Designing a minibinder against Coat F

The target, Coat F from Bacillaceae: MAQYSPVQPRTVVEDFNDREMATAYLLTLKRAGREYAYSAMEAANPELRSFHQTAFMISCAHAYDMWQYMVKKGIIH

The starting binder, 70 residues long: MEERKDLRKLLEKMKKEMEEFTEIARKITKRFKGGDGSGKGDKKEEDQLEYLVRLTEDEGVIYIKRWEKR

The two are predicted to dock like this:
């Protein structure tokens, strides 16, 4: 038990196909969106608040684009 | 080979759009650090902003690199 890296517990990527990539990226967009929305509610600086609000909207648009791609490819419905 | 191009195009588009927008965040942070007035006391917000910008970039880069290794 010499080392343990939490950043990459699974390094074998021969099964990392388009479905797995799209799924992982969609989850990342959703997580980022949650963080932007929360940060917008906590921001004291109006310019930062506006930035976080816009970033949330962009994350929402990107998540929708990825979802549409996945539906088109039959990954989900 | 051409089917991967559809996903790659989507990923590149989303990455580019977010990168262009997050550059605005770095300019905002620079203005706080420039000391034009009293930007002190906002280091917590600056750290949060940098964390959020890196959140998607770092994880997305890892997934893309693994996907392209095939």
């Amino acid at each position: 038990m010499a080392q343990y890296s939490p950043v990459q517990p699974r390094t074998v990527v021969e099964d990392f196909n388009d479905r797995e990539m799209a799924t992982a990226y969609l989850l990342t967009l959703k997580r980022a969106g949650r963080e932007y929305a929360y940060s917008a509610m906590e921001a004291a600086n109006p310019e930062l608040r506006s930035f976080h609000q816009t970033a949330f909207m962009i994350s929402c648009a990107h998540a929708y684009d990825m979802w549409q791609y996945m539906v088109k490819k039959g990954i989900i419905h | 080979m051409e089917e991967r191009k559809d996903l790659r195009k989507l990923l590149e588009k989303m990455k580019k759009e977010m990168e262009e927008f997050t550059e605005i965040a770095r300019k905002i942070t620079k203005r706080f650090k420039g000391g034009d007035g009293s930007g002190k006391g906002d280091k917590k917000e600056e750290d949060q902003l940098e964390y959020l910008v890196r959140l998607t970039e770092d994880e997305g880069v890892i997934y893309i690199k693994r996907w392209e290794k095939r």

The binder lays two helices across a mostly helical site. Its first helix runs from target Asp18 and Tyr69 past His62 to Phe51 and Leu48, and its second returns past Tyr36 and Arg31 toward Met21. All structures and outcomes here come from computer prediction, and none has been measured. Each variant makes replacements in the template, the best binder so far, and is compared with it.

What do Glu17Asn, Leu52Asp and Leu55Glu do? Glu17 hydrogen-bonds to target His62, Leu52 rests on target Glu35 and Tyr36, and Leu55 on target Ala32. Predicted affinity is lower, and the template stays. The variant cannot be placed reliably, plausibly because two acids now occupy a largely nonpolar face near target Glu35.

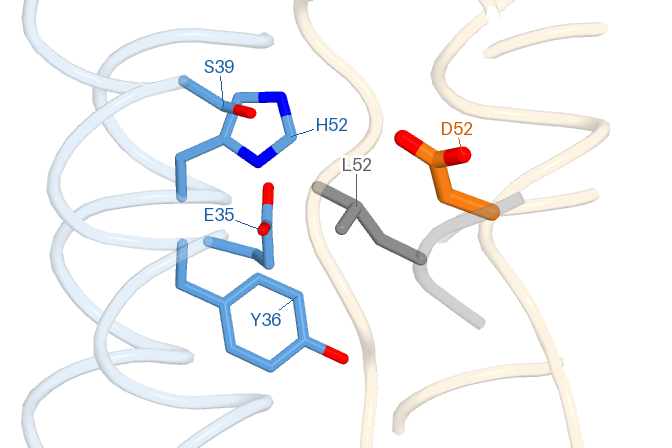
Leu52Asp, laid onto the earlier pose, near target Glu35 and Tyr36, with the old side chain gray, the new one orange and target residues blue. Here and below, any dashes link polar atoms that lie close in one sampled model; the description keeps to bonds found in a majority of the models.

How do Phe21Leu and Leu52Ile fare? Phe21 lies against target Phe51, Thr54, Ala55 and Ile58, and Leu52 against target Glu35 and Tyr36. Predicted affinity is higher, making this the template. Leu21 keeps all its partners but Thr54, Ile52 keeps both, and binder Met18 moves from target Ile58 to His62. Both positions stay hydrophobic and may simply fit better, though the contacts offer no clear explanation.

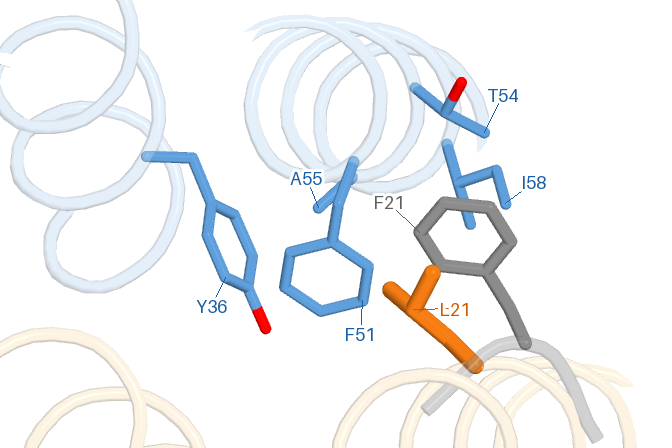
Phe21Leu beside target Phe51, Thr54, Ala55 and Ile58.

What follows from Leu7Tyr and Lys13Glu? Leu7 nestles among target Asp18, Met21, Met66 and Tyr69, while Lys13 forms a salt bridge with target Asp65. Predicted affinity is much lower, and no dependable pose emerges. Glu13 would turn an attraction into a repulsion, a likely cost, but the tyrosine cannot be judged separately.

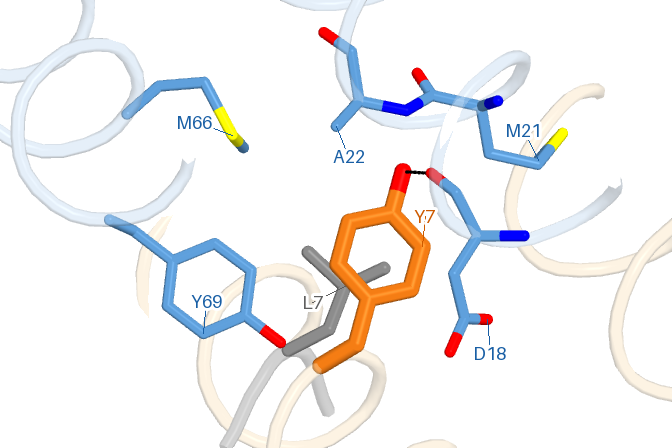
Leu7Tyr among target Asp18, Met21, Met66 and Tyr69.

And Leu7Pro with Lys13Tyr, which alter the same pocket contact and salt bridge? Again predicted affinity is far lower, with the binder's placement uncertain. Proline tends to disrupt helices, and tyrosine lacks the charge to pair with target Asp65, so either could be responsible.

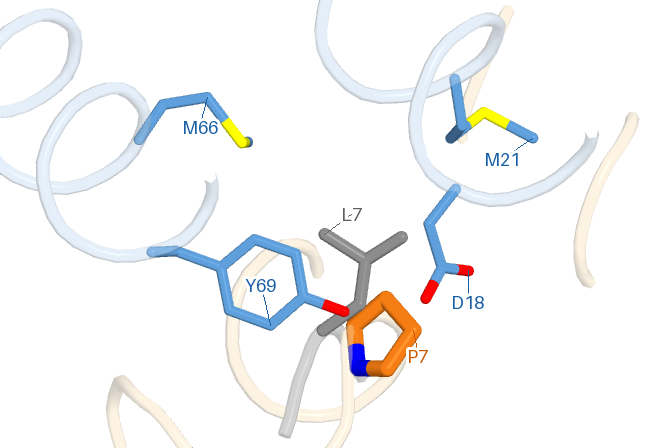
Leu7Pro near target Asp18, Met21, Met66 and Tyr69.

What about Leu7Phe and Thr56Met? Leu7 still occupies its pocket, and Thr56 touches target Ala32 and hydrogen-bonds to target Tyr36. The pair gives higher predicted affinity and is carried forward. Phe7 keeps the leucine's partners and adds target Ala22, while Met56 spans target Tyr36 and Phe51. Fuller hydrophobic packing probably outweighs the lost hydrogen bond.

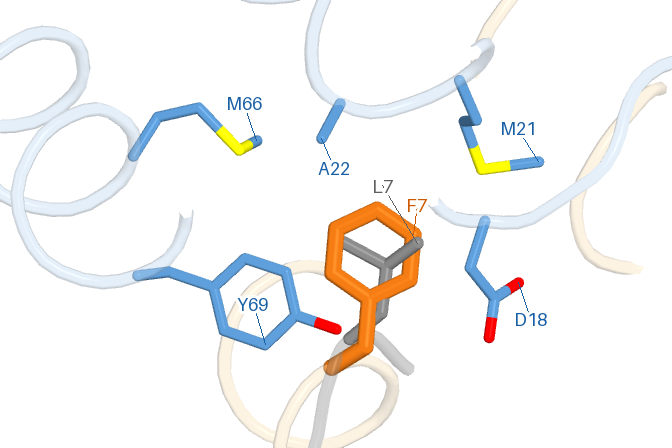
Leu7Phe among target Asp18, Met21, Ala22, Met66 and Tyr69.

Where do Met14Ser and Ile28Tyr lead? Met14 contacts target Tyr25, His62 and Met66, and Ile28 contacts target Glu47 and Phe51. Predicted affinity is lower. Ser14 no longer reaches Met66. Tyr28 adds target Leu48, but binder Leu49 loses target Phe51. The small serine may leave a gap, and the bulky tyrosine may crowd its neighbours.

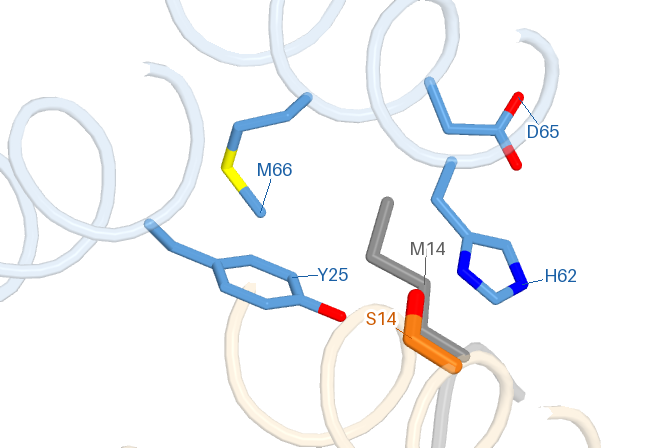
Met14Ser near target Tyr25, His62 and Met66.

How does the binder take Arg4Asp, Glu45Leu and Leu49Met? Arg4 only grazes target Asp18. Glu45 hydrogen-bonds to the backbone of target Ala44 and Asn45 and leans on target Leu48, while Leu49 meets target Leu48 and Phe51. The result is lower predicted affinity. Met49 keeps its partners, but Leu45 forfeits the hydrogen bonds and Asp4 brings a like charge close to target Asp18, both plausible costs.

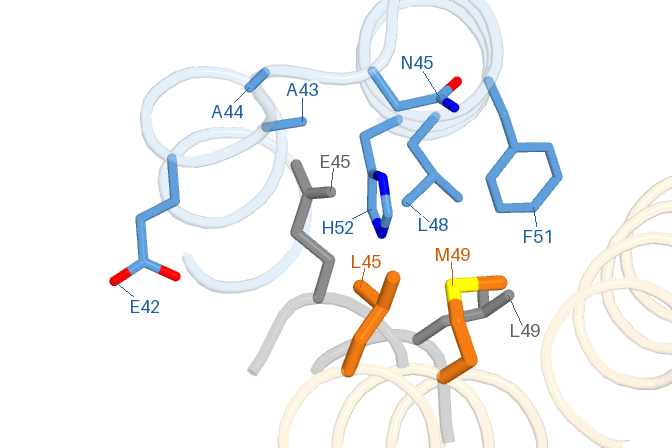
Glu45Leu and Leu49Met near target Ala44, Asn45, Leu48 and Phe51.

What comes of Leu10Ile and Leu49Val? Leu10 touches target Asp65, Met66 and Tyr69, and Leu49 touches target Leu48 and Phe51. This variant has lower predicted affinity. Ile10 retains only Tyr69, Val49 falls short of Phe51, and the salt bridge from binder Lys13 disappears. Side chains that branch close to the backbone seem to lack the reach needed here.

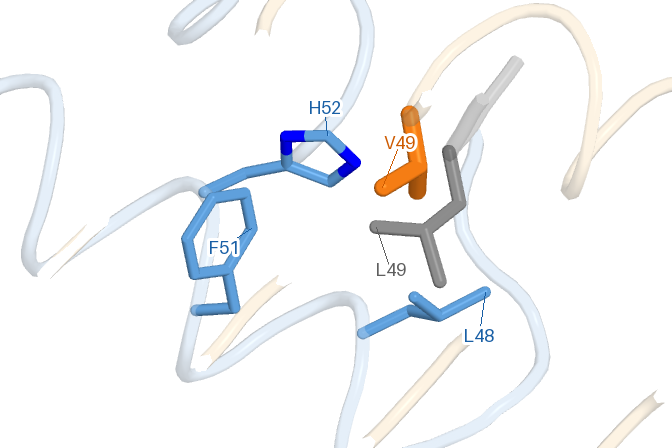
Leu49Val near target Leu48, Phe51 and His52.

What is the effect of Phe7Tyr, Ala25Gly and Met56Ile? Phe7 fills the pocket between target Asp18 and Tyr69, Ala25 touches target Phe51, and Met56 bridges target Tyr36 and Phe51. Predicted affinity is higher, and all three enter the template. Tyr7 gives up some packing but hydrogen-bonds to target Asp18. Gly25 hardly meets Phe51, which binder Val53 now contacts, and Ile56 keeps both partners. Binder Tyr63 gains a hydrogen bond to the backbone of target Met21, and binder Ile64 reaches target Tyr25. These new contacts may together explain the gain. Tyrosine evidently fits here, which points to Lys13Glu as the earlier trouble.

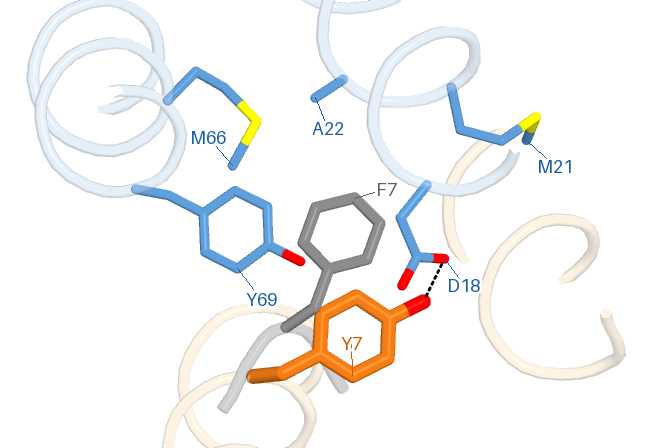
Phe7Tyr beside target Asp18, Met21 and Tyr69.

How do Tyr7Phe, Leu55Asn and Arg66Ile compare? Tyr7 bonds to target Asp18, Leu55 covers target Ala32, Glu35 and Tyr36, and Arg66 has no regular partner. Predicted affinity is much lower. Phe7 regains its broader packing and Ile66 finds target Met21, but the hydrogen bonds from binder Tyr7 and Tyr63 vanish, and Asn55 merely brushes Tyr36. Uncovering that patch is probably part of the cost.

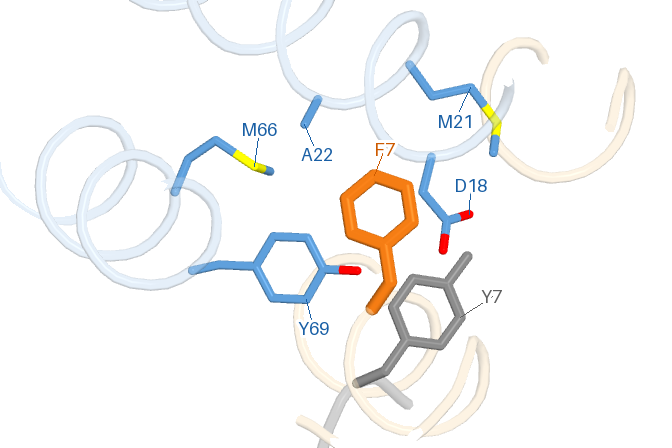
Tyr7Phe among target Asp18, Met21, Ala22, Met66 and Tyr69.

What happens with Tyr7Ile, Gly25Ala and Leu55Met? Tyr7 and Leu55 hold the same partners as before, and Gly25 skims target Phe51. Far lower predicted affinity results. Ile7 meets target Met66 and Tyr69 but leaves Asp18, and Met55 loses target Tyr36. Ala25 touches target Phe51 as binder Val53 lets go of it. Hydrophobic character alone appears insufficient, and shape probably matters too.

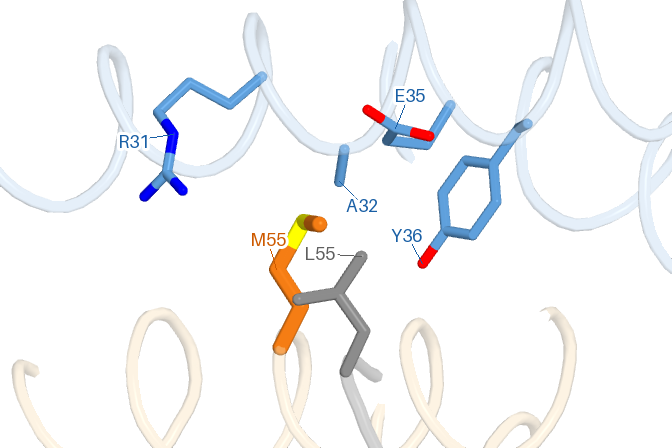
Leu55Met near target Ala32, Glu35 and Tyr36.

What do Glu3Asp and Leu55Asn bring? Glu3 has no lasting target contact, while Leu55 lies over target Ala32, Glu35 and Tyr36. Predicted affinity is much lower. Asp3 gains a salt bridge to target Lys73 and a backbone hydrogen bond to target Tyr69, but Asn55 scarcely touches the target, and binder Ile64 and Trp67 lose target Tyr25. Both variants with Asn55 fare poorly, suggesting that this patch needs a nonpolar cover.

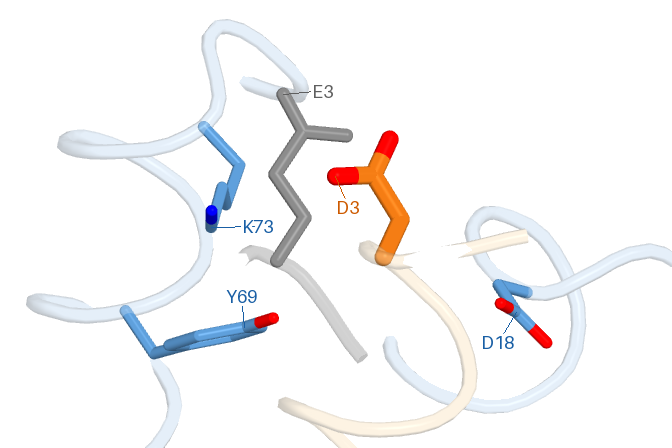
Glu3Asp near target Tyr69 and Lys73, with the old binder laid onto the new pose.

How does Tyr7Phe pair with Ile28Tyr? Tyr7 sits against target Asp18 and Tyr69, and Ile28 against target Glu47 and Phe51. The pair has lower predicted affinity. Both new rings touch more of the target, yet the hydrogen bonds from binder Tyr7 and Tyr63 are lost, and binder Trp67 leaves target Ala22 and Tyr25. Extra packing apparently fails to repay those losses.

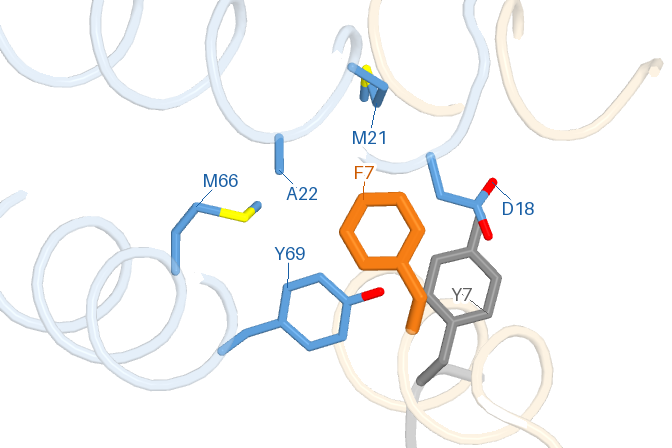
Tyr7Phe beside target Asp18, Met21, Ala22, Met66 and Tyr69.

What about Glu3Asp with Glu59Asp? Glu3 makes no consistent contact, whereas Glu59 rests on target Thr28 and forms a salt bridge with target Arg31. Predicted affinity is far lower. The binder shifts, Asp3 only grazes target Lys73, and Asp59 holds no partner. Aspartate keeps the charge but is one carbon shorter, probably too short to reach target Arg31.

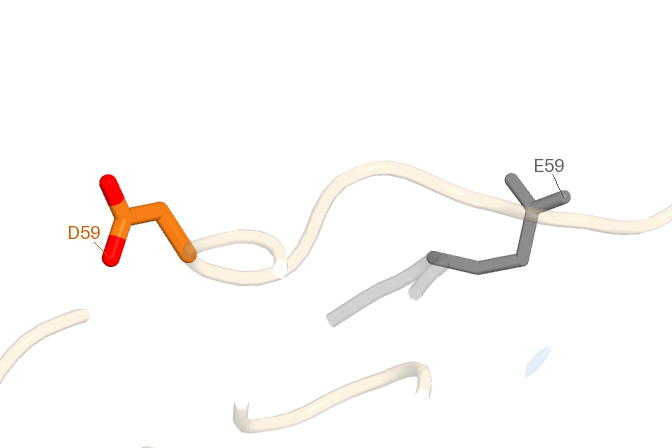
Glu59Asp, with the old binder laid onto the new pose and no target residue near enough to draw.

Where do Leu21Glu, Arg31Met and Phe32Val leave the design? Leu21 lies on target Phe51, Ala55 and Ile58, binder Arg31 pairs with target Glu47, and Phe32 touches target Leu48. They give much lower predicted affinity and no trustworthy pose. Burying an acid in a hydrophobic patch is a likely cause, alongside removing a salt bridge and shrinking the side chain at 32.

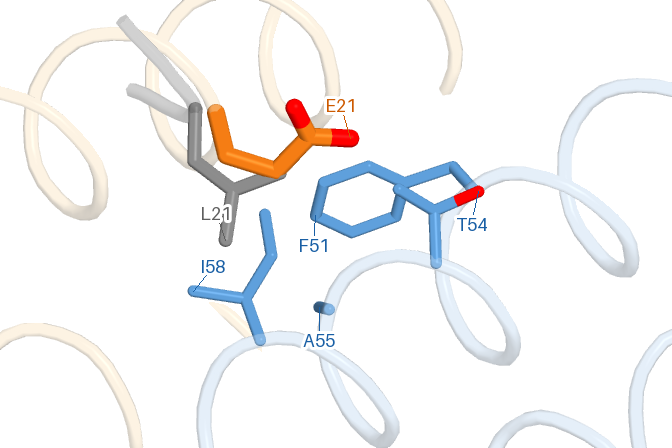
Leu21Glu near target Phe51, Ala55 and Ile58.

What results from Asp6Tyr and Ile64Val? Asp6 lightly brushes target Lys72, and Ile64 contacts target Tyr25. Predicted affinity is far lower. Tyr6 settles on target Tyr69, which binder Leu10 loses. Val64 no longer reaches target Tyr25, and binder Trp67 loses target Tyr25 and Met66. The new ring may displace a useful contact while the shorter valine loosens the second helix.

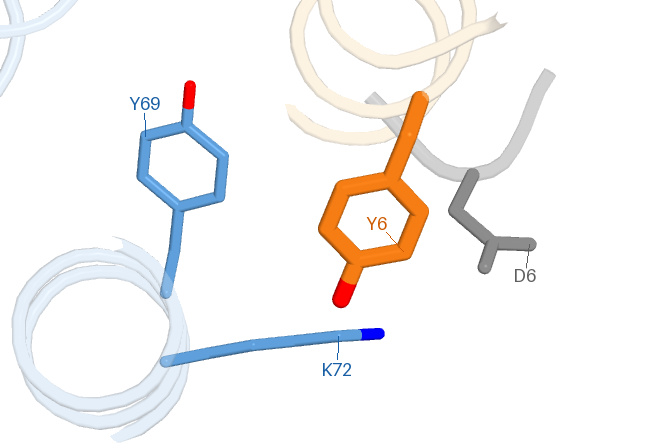
Asp6Tyr near target Tyr69 and Lys72.

The best design overall is the template formed by Phe7Tyr, Ala25Gly and Met56Ile. Relative to the start it carries Leu7Tyr, Phe21Leu, Ala25Gly, Leu52Ile and Thr56Ile, with much higher predicted affinity and a confidently modelled interface.

Its sequence: MEERKDYRKLLEKMKKEMEELTEIGRKITKRFKGGDGSGKGDKKEEDQLEYIVRLIEDEGVIYIKRWEKR

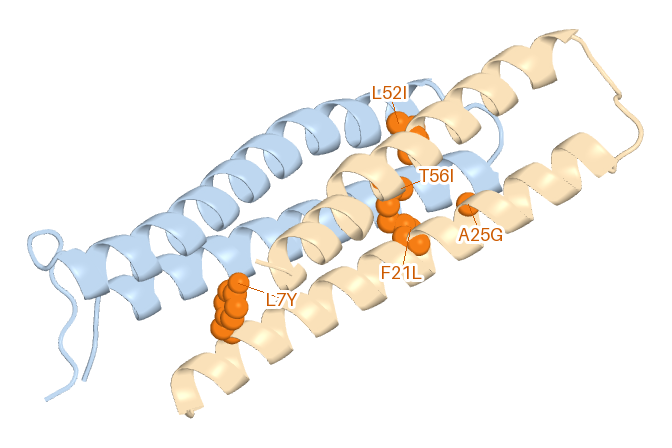
The final complex, with the target pale blue, the binder pale orange and side chains that differ from the start as orange spheres.

Because replacements always come in groups, each position's preference is an inference. The predictions favor a hydrophobic core of well-fitted side chains: binder Leu21, Ile28 and Leu49 around target Phe51, and binder Ile52, Leu55 and Ile56 over target Tyr36. At the other end they favor binder Tyr7, which both packs and hydrogen-bonds to target Asp18, with binder Leu10 on target Tyr69 and binder Met14, Tyr63, Ile64 and Trp67 around target Tyr25.

Around that core they favor polar side chains long enough to meet their partners: binder Lys13 for target Asp65, binder Glu59 for target Arg31, binder Arg31 for target Glu47, and binder Glu45 for the target's loop backbone. They disfavor charged or small polar residues in the core, acids facing target acids, proline within a helix, shortened side chains at binder positions 14, 49, 59 and 64, and bulky rings at 6 and 28.